Target, an SDR family oxidoreductase (possibly one domain of it): MSPARAAVGEDAPHPRDPFTVEQRAPHDRLPRPHHPRHRRRRRDRRRDRPAPRPRRRARPRRRPHRRLRRRDRRRDGRRAVVFDLESEDEIRSAIEGRDLYGVVNCGGWGGEIATPMDTDIAVFDKVMSINARGSLLVTKYASREMVRRGAGGAIVNVSSQASLVALSGHISYGSSKAALDNITRVSALELGGYGIRVNSVNPTVVMTPMSAWYWGRPEIEGPFLEAMPLHKWATEDDIAGPIAFLLSDDAGMISGVSLAIDGGYSSR
Starting binder, an 83-residue minibinder: MTEEQIEELKEAVVELMEELEPDPEEIEEEYSEEEIEKIKNGELKGPRSPMGLSSNPDYAYGPILVYADGEIELILSPAPDLE

Co-folded model of the target and the binder:
Amino acid sequence: MSPARAAVGEDAPHPRDPFTVEQRAPHDRLPRPHHPRHRRRRRDRRRDRPAPRPRRRARPRRRPHRRLRRRDRRRDGRRAVVFDLESEDEIRSAIEGRDLYGVVNCGGWGGEIATPMDTDIAVFDKVMSINARGSLLVTKYASREMVRRGAGGAIVNVSSQASLVALSGHISYGSSKAALDNITRVSALELGGYGIRVNSVNPTVVMTPMSAWYWGRPEIEGPFLEAMPLHKWATEDDIAGPIAFLLSDDAGMISGVSLAIDGGYSSR
Amino acid sequence: MTEEQIEELKEAVVELMEELEPDPEEIEEEYSEEEIEKIKNGELKGPRSPMGLSSNPDYAYGPILVYADGEIELILSPAPDLE
């Protein structure tokens, strides 16, 4: 069940850190590469070795189920396949030799909520590796195939409003998306001569049950939506439309841009 | 792209976002009721920052590949293990 919404209040300080750091991490664990959350962090993996993360984290059951659904997508005329965005070999193997028209780099992974001084560098490295490096690797191999095909192409990188303006608690995620936006600009510059357009979309939060544990908290939702001129959460369709447009021929002179899909949040 | 391919791409993007969203019951199975209440009250950090399209703790989104013949392939990537 998703957290309920909340009423906004007041002038409560816009937050110095309303999102995360209710506590400073003890300095003695700072250098852990753990992630504490553990190699993840986890929340999924919460950090503790003490981790009594209960066994309620019985992942096997969920993982097999989701894998089966992903594999079954092929029967509907649309394929789903699994490969690791951190693995250049797996990315290359999935893309080389394919007759590609376009790519949407949807990756990737949100990491943790932390202040700069509490950042788990292992999490930061993973966020960068997945969101920026992984998208670059896909671009590398997909653009080779588009050039070989000789008929141009289009790439859309799903970035974030967090690349355009700061969001408290999101230094690792926002950094990875800022890197991705630069990959967009450089790719547009270098690939344009082959007729390949490259653009980013920069979405705001799409409210889902997974995101609601954080974004649905009253002290976060209220100020966030108040700061956004359209005052409402984006839906999946709000993101899908601009992506499809940027891949279409109607966007034929659009390349190298970062298109905010954030209800005006970053424009103020 | 044809109009039909554009609509298919929109559906694929929505489908990717929905396919990766965990069932609320699965979230409750990963955390005790006490932990869930602490997360809702801000006393414990939840899973991961739920930003953009990629908040699922079990995997990161991969690319969508659009082929010249109109076929669309959805790619899923495992979430990193932070242990």
């Amino acid at each position: 069940m998703s957290p309920a919404r909340a009423a906004v209040g007041e002038d409560a300080p816009h937050p110095r850190d309303p999102f995360t750091v209710e506590q400073r991490a003890p300095h003695d664990r700072l250098p852990r590469p753990h992630h504490p959350r553990h190699r993840r962090r986890r929340r999924d993996r919460r950090r503790d070795r003490p981790a009594p993360r209960p066994r309620r984290r019985a992942r096997p059951r969920r993982r097999p189920h989701r894998r089966l659904r992903r594999r079954d997508r092929r029967r509907d005329g649309r394929r789903a396949v699994v490969f690791d965005l951190e693995s250049e070999d797996e990315i290359r193997s999935a893309i080389e030799g394919r007759d590609l028209y376009g790519v949407v780099n949807c990756g990737g992974w949100g990491g943790e909520i932390a202040t700069p001084m509490d950042t788990d560098i292992a999490v930061f490295d993973k966020v960068m590796s997945i969101n920026a490096r992984g998208s670059l690797l896909v671009t590398k191999y997909a653009s080779r195939e588009m050039v070989r095909r000789g008929a141009g192409g289009a790439i859309v990188n799903v970035s974030s409003q967090a690349s355009l303006v700061a969001l408290s608690g999101h230094i690792s995620y926002g950094s990875s998306k800022a890197a991705l936006d630069n990959i967009t600009r450089v790719s547009a510059l270098e690939l344009g001569g082959y007729g390949i357009r490259v653009n980013s979309v920069n979405p705001t939060v799409v409210m889902t049950p997974m995101s609601a544990w954080y974004w649905g908290r009253p002290e976060i939702e209220g100020p966030f939506l108040e700061a956004m001129p359209l005052h409402k959460w984006a839906t999946e369709d709000d993101i899908a439309g601009p992506i499809a447009f940027l891949l279409s021929d109607d966007a034929g002179m659009i390349s190298g841009v970062s298109l905010a899909i954030d209800g005006g949040y970053s424009s103020r | 792209m044809t109009e039909e391919q554009i609509e298919e791409l929109k559906e694929a993007v929505v489908e990717l976002m929905e396919e990766l969203e965990p069932d609320p019951e699965e979230i409750e199975e990963e955390y005790s009721e006490e932990e869930i209440e602490k997360i809702k009250n801000g006393e414990l950090k939840g899973p991961r920052s739920p930003m953009g399209l990629s908040s699922n703790p079990d995997y990161a989104y991969g690319p969508i590949l659009v082929y010249a013949d109109g076929e669309i392939e959805l790619i899923l990537s495992p979430a990193p293990d932070l242990e």

SDR enzymes typically use NAD(P)(H) to oxidize or reduce their substrates. The site here combines several surfaces. Two target strands, V81 to F83 and Y101 to C106, lie beside the binder's two strands. A target helix with A240, A244 and L247 receives binder helix 1, while M210 and W213 form a greasy patch near binder helices 2 and 3. Arginines, notably R78 and R98, supply positive charge around these surfaces. Everything below, structures and binding effects alike, comes from computer modelling, and nothing has been measured at the bench.

The first design carries L9->T in helix 1 and E35->P in helix 3. Scoring the pair suggests poorer predicted binding to the target. In the reference, L9 sits against the target's A244 and L247; T9 only grazes L247. Residue 35 has no lasting target contact before or after. The smaller, more polar threonine probably fills this apolar spot less well, though the proline could also contribute. The reference stays as it was.

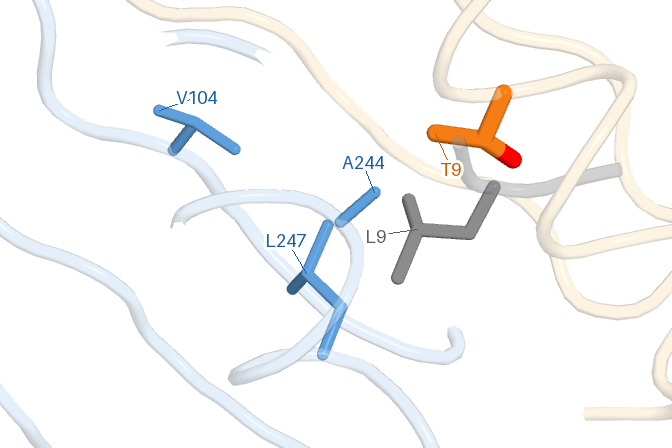
Close-up of L9->T, with the old side chain in gray, the new one in orange and target residues V104, A244 and L247 in blue. Throughout, dashed lines are the polar contacts of just the one model drawn; the discussion ignores those that don't recur across predictions.

The next design combines E26->L and E29->D in helix 2, E35->H in helix 3 and E83->A in the C-terminal loop. Together, these changes seem to hurt predicted binding. E29 forms a salt bridge with the target's R61, which the shorter D29 loses, while L26 gains only a light touch on A58. Positions 35 and 83 make no lasting contact either way. Losing the charge pair is a plausible cause, but four mutations moved at once. None is kept.

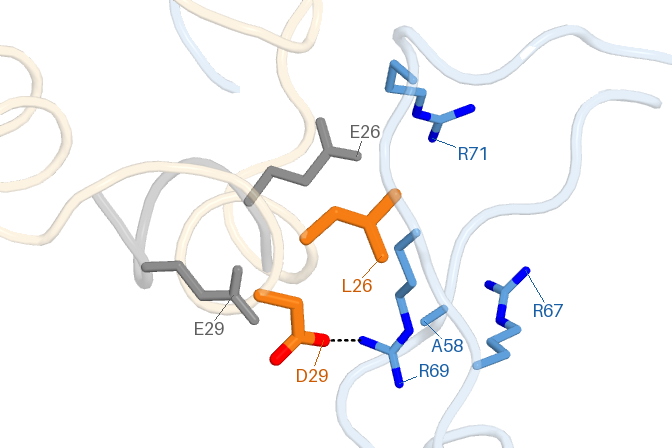
Close-up of E26->L and E29->D, with the old binder laid onto the new pose and target residues A58, R67, R69 and R71 drawn.

N56->L, in a loop, and I64->A, in strand 1, come next. The pair, compared with the reference, is predicted to reduce affinity for the target. I64 presses its side chain against V104 and C106 while its backbone pairs with V104. A64 keeps the backbone pairing but loses the side-chain packing. N56 has no lasting contact, and neither does L56. The likeliest reason is that alanine is too small to cover this apolar strand. The reference is unchanged.

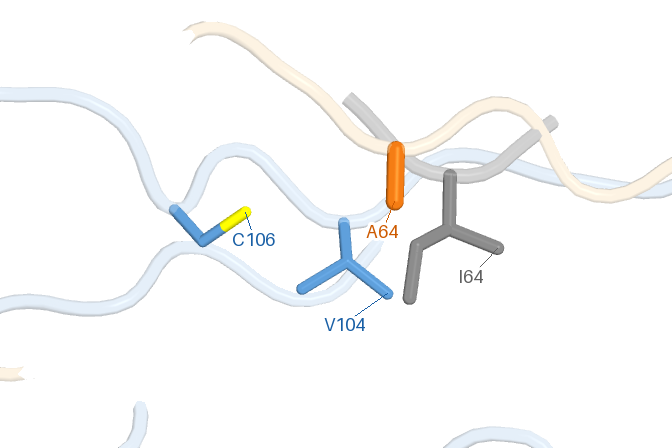
Close-up of I64->A, with target residues V104 and C106 drawn.

Another design joins E11->F in helix 1 with A68->S, in the loop after strand 1. Scoring them suggests unchanged predicted binding to the target. E11 gives up a salt bridge with R78, and F11 merely brushes that arginine. S68 keeps the backbone pairing with D99 and the contact with R149, and its hydroxyl adds hydrogen bonds to D99. A lost charge pair and new polar contacts may offset each other. Neither mutation is carried forward here.

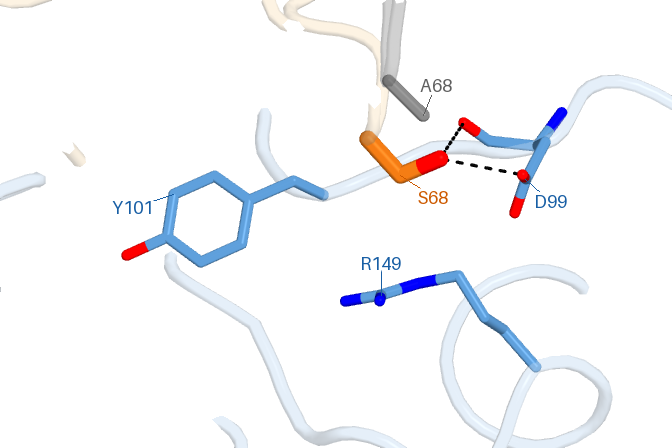
Close-up of A68->S, with target residues D99, Y101 and R149 drawn.

G52->S, in the loop before strand 1, is then paired with P63->V, within that strand. The combined change seems to help predicted binding. S52 makes only slight contact with G110 and Y173, where G52 grazed Y173 alone. V63 keeps V138 but exchanges F83 for L85, and neighboring Y61 shifts from C106 towards L85, N105 and G107. Valine generally suits a strand better than proline does, which may be part of the gain. Both mutations enter the reference.

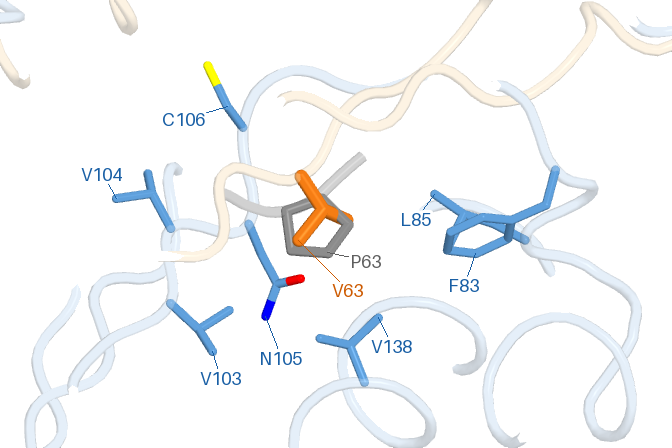
Close-up of P63->V, with target residues F83, L85, V103, V104, N105, C106 and V138 drawn.

Two neighbors in the loop after helix 3 change next: P47->Y and R48->N. The pair, compared with the reference, is predicted to enhance affinity for the target. P47 merely touches M210, whereas Y47 rests firmly against it; N48 settles on G110 where R48 had brushed G111. Elsewhere, P24 reaches P209 and W213, and K45 forms a salt bridge with D120. Tyrosine's larger aromatic surface may help cover M210, but the two mutations are not separated. Both are carried forward.

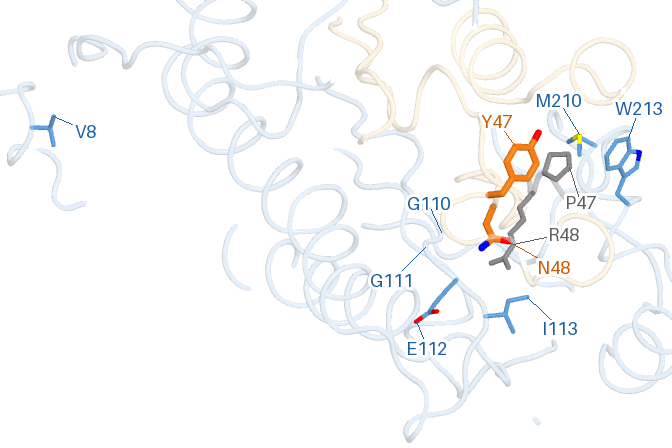
Close-up of P47->Y and R48->N, with target residues V8, G110, G111, E112, I113, M210 and W213 drawn.

M51->G, in the loop before strand 1, is tried with Y67->E, at the end of that strand. Scoring them suggests unchanged predicted binding to the target. M51 lightly contacts several residues, including V158, P203 and I239; G51 keeps only faint contact around T204 to V206. Y67 hydrogen-bonds to R98 and stacks against R98 and L100, while E67 forms a salt bridge with R98 and its side chain hydrogen-bonds to the backbone of D99. That new charge pairing may balance the lost packing. The reference keeps M51 and Y67.

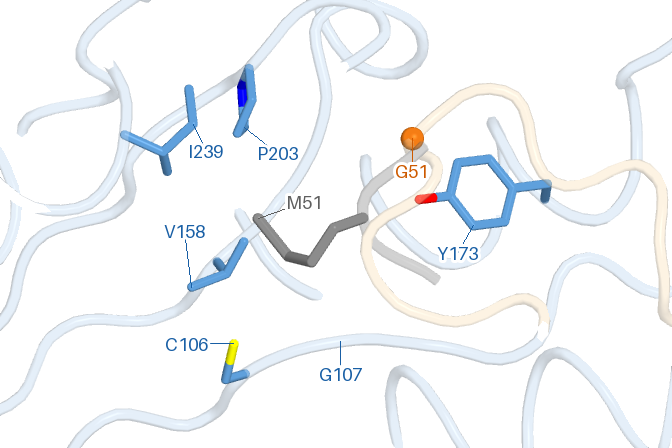
Close-up of M51->G, with target residues C106, G107, V158, Y173, P203 and I239 drawn.

The following design holds four mutations: Y61->A and Y67->E in strand 1, A68->S just after it, and I75->F in strand 2. Together they seem to help predicted binding. A61 gives up the tyrosine's packing on L85, G107, G108 and I130 and its hydrogen bond to S135. E67 pairs with R98, S68 adds hydrogen bonds to D99, and F75 keeps V81 and F83 while also reaching A94. The larger aromatic ring at 75 may help fill that apolar surface, but no single mutation can claim the gain. All four join the reference.

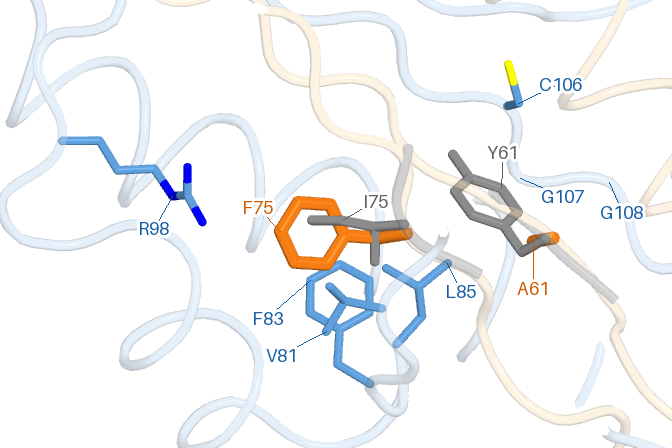
Close-up of Y61->A and I75->F, with target residues V81, F83, L85, R98, C106, G107 and G108 drawn.

Next come M51->R in its loop and L74->Y in strand 2. The pair, compared with the reference, is predicted to reduce affinity for the target. M51 now nestles among Q161, L167, Y173, T204 and V205. R51 leaves them for P15 and I113 and hydrogen-bonds to H170. L74 loses its packing on R78 and A80 and its backbone pairing with V81, as Y74 only skims A80 and V81. A charged side chain may suit the largely apolar methionine site poorly, though L74->Y could be just as costly. Neither is kept.

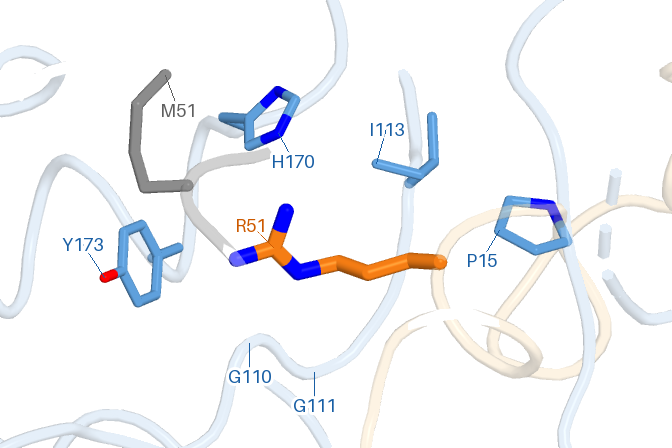
Close-up of M51->R, with the old binder laid onto the new pose and target residues P15, G110, G111, I113, H170 and Y173 drawn.

D58->S, in the loop before strand 1, is combined with I72->L in strand 2. Scoring them suggests unchanged predicted binding to the target. D58 lies against P64, while S58 makes faint contact with R67 and L68. L72 sits more firmly on R78 than I72 did, and K45 loses its contact with V123. These small exchanges may simply cancel. The reference stays put.

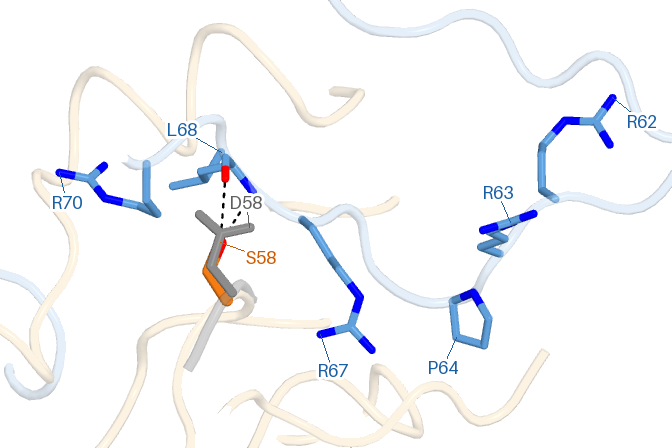
Close-up of D58->S, with target residues R62, R63, P64, R67, L68 and R70 drawn.

Position 58 changes again, with D58->E, alongside E83->D near the C-terminus. The two changes seem to do nothing to predicted binding. E58 loses P64 and D83 loses R57, leaving neither with a lasting contact. N48 gains G110, but P50 gives up W215. Both mutations preserve negative charge, so the lost contacts may have been worth little. Neither is carried forward.

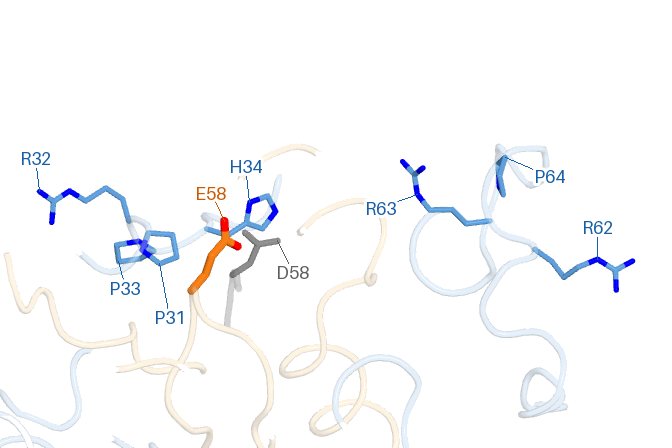
Close-up of D58->E, with target residues P31, R32, P33, H34, R62, R63 and P64 drawn.

Y31->S, in the loop between helices 2 and 3, accompanies E73->K in strand 2. The pair, compared with the reference, is predicted to preserve affinity for the target. Y31 only grazes R59, and S31 touches nothing lastingly. E73 forms a salt bridge with R98, whereas K73 places a like charge beside it. That would ordinarily be unfavorable, but E67 also pairs with R98 in the reference and may soften the loss. The reference keeps Y31 and E73.

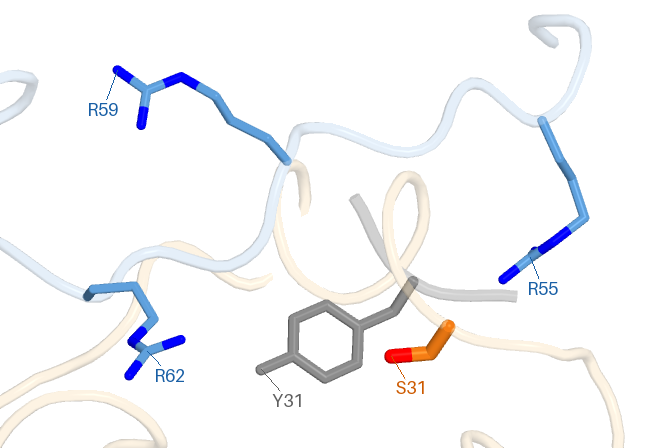
Close-up of Y31->S, with target residues R55, R59 and R62 drawn.

A broader design changes E30->I in helix 2, K40->E in helix 3, F75->L in strand 2 and P80->E in the loop beyond it. Scoring the set suggests poorer predicted binding to the target. I30 loses the salt bridge with R63 and the packing on R61. E40 retains its backbone hydrogen bond to R217 but not the contact with W213. L75 gives up A94, and E80 abandons W109, K126 and I130. The shared theme is lost contact, but the cost cannot be divided among the four. None is kept.

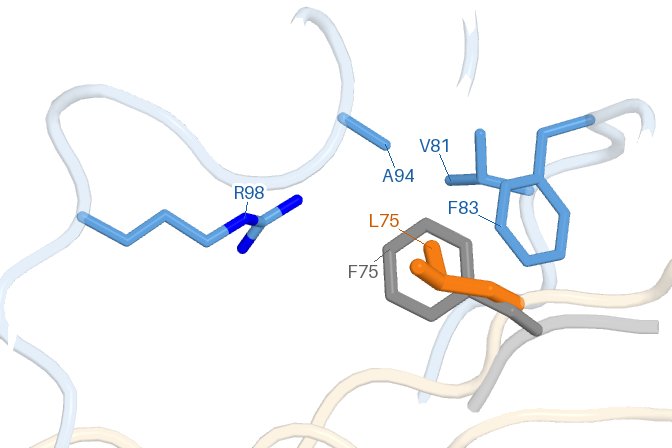
Close-up of F75->L, with target residues V81, F83, A94 and R98 drawn.

E8->K, in helix 1, is paired with Y31->L, in the loop after helix 2. The two changes seem to do nothing to predicted binding. E8 has a salt bridge with R78, and K8 has no lasting contact; L31 trades a faint touch on R59 for one on R62. S68 also loses its side-chain hydrogen bond to the backbone of D99. In the reference E15 pairs with R78 too, which may explain why losing E8 is tolerated. The reference is unchanged.

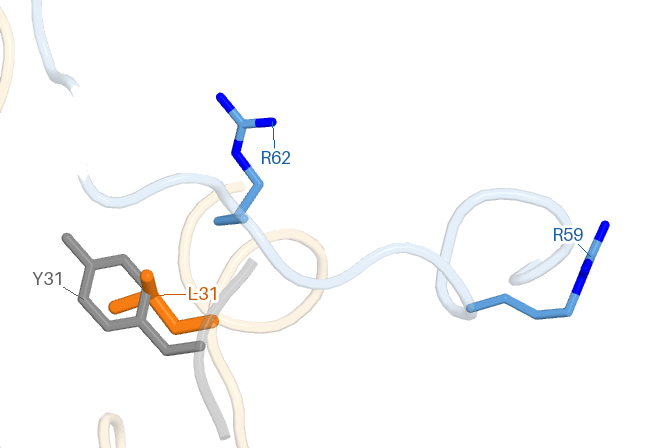
Close-up of Y31->L, with target residues R59 and R62 drawn.

A61->L in strand 1 is tested with F75->L in strand 2. The pair, compared with the reference, is predicted to reduce affinity for the target. L61 packs more fully than A61 against L85, C106, G107 and G108, yet the design does not benefit. L75 keeps V81 and F83 but again loses A94. The smaller, non-aromatic side chain at 75 may be the weakness, although A61->L cannot be excluded. Neither mutation is kept.

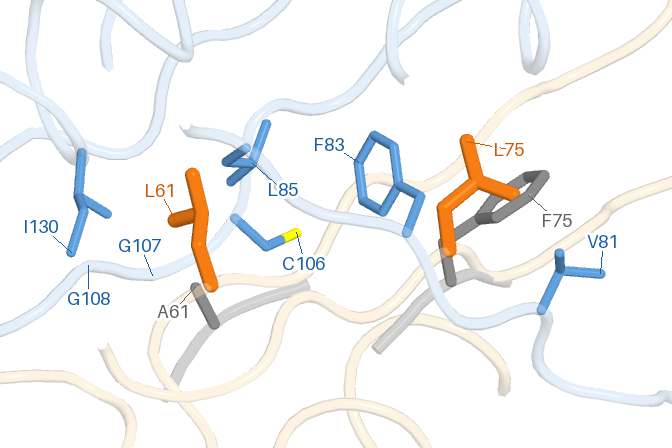
Close-up of A61->L and F75->L, with target residues V81, F83, L85, C106, G107, G108 and I130 drawn.

The best design overall is therefore the reference carrying P47->Y, R48->N, G52->S, Y61->A, P63->V, Y67->E, A68->S and I75->F, with predicted binding far better than the starting design's.

Final binder: MTEEQIEELKEAVVELMEELEPDPEEIEEEYSEEEIEKIKNGELKGYNSPMSLSSNPDYAAGVILVESDGEIELFLSPAPDLE

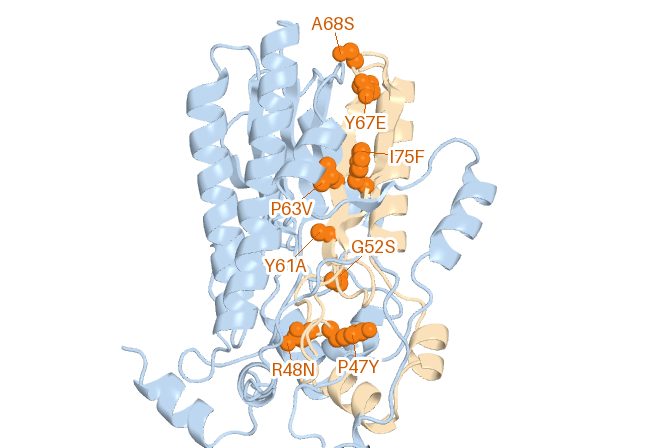
The whole final complex, with the target in pale blue, the binder in pale orange and the side chains that differ from the start as orange spheres.

For this target, the predictions favor a binder whose strands line up beside the target's and present apolar side chains between the backbone pairings. I64 should stay large enough to cover V104, and V63 serves well against F83 and V138. At 75, phenylalanine looks preferable to leucine, since both designs with F75->L fare worse, though always in company. In helix 1, L9 appears to need an apolar side chain for A244 and L247. Near M210 and W213, apolar and aromatic groups such as P24, I36 and I39 fit the surface; Y47 arrived with a gain, but its contact with M210 does not persist in the final model.

Acidic residues suit the arginines: E67 faces R98, and E8 and E15 face R78. Individual charge pairs can be expendable, as the level results with E11->F, E8->K and E73->K show. S68 offers hydrogen bonds to D99, but its own benefit is unproven. Positions 31 and 58 tolerate every change tried, so they are poor places to seek large gains. The moves to avoid are shrinking the apolar contacts at 9 and 64 and, more tentatively, putting a charge at 51 or 80, or disturbing L74.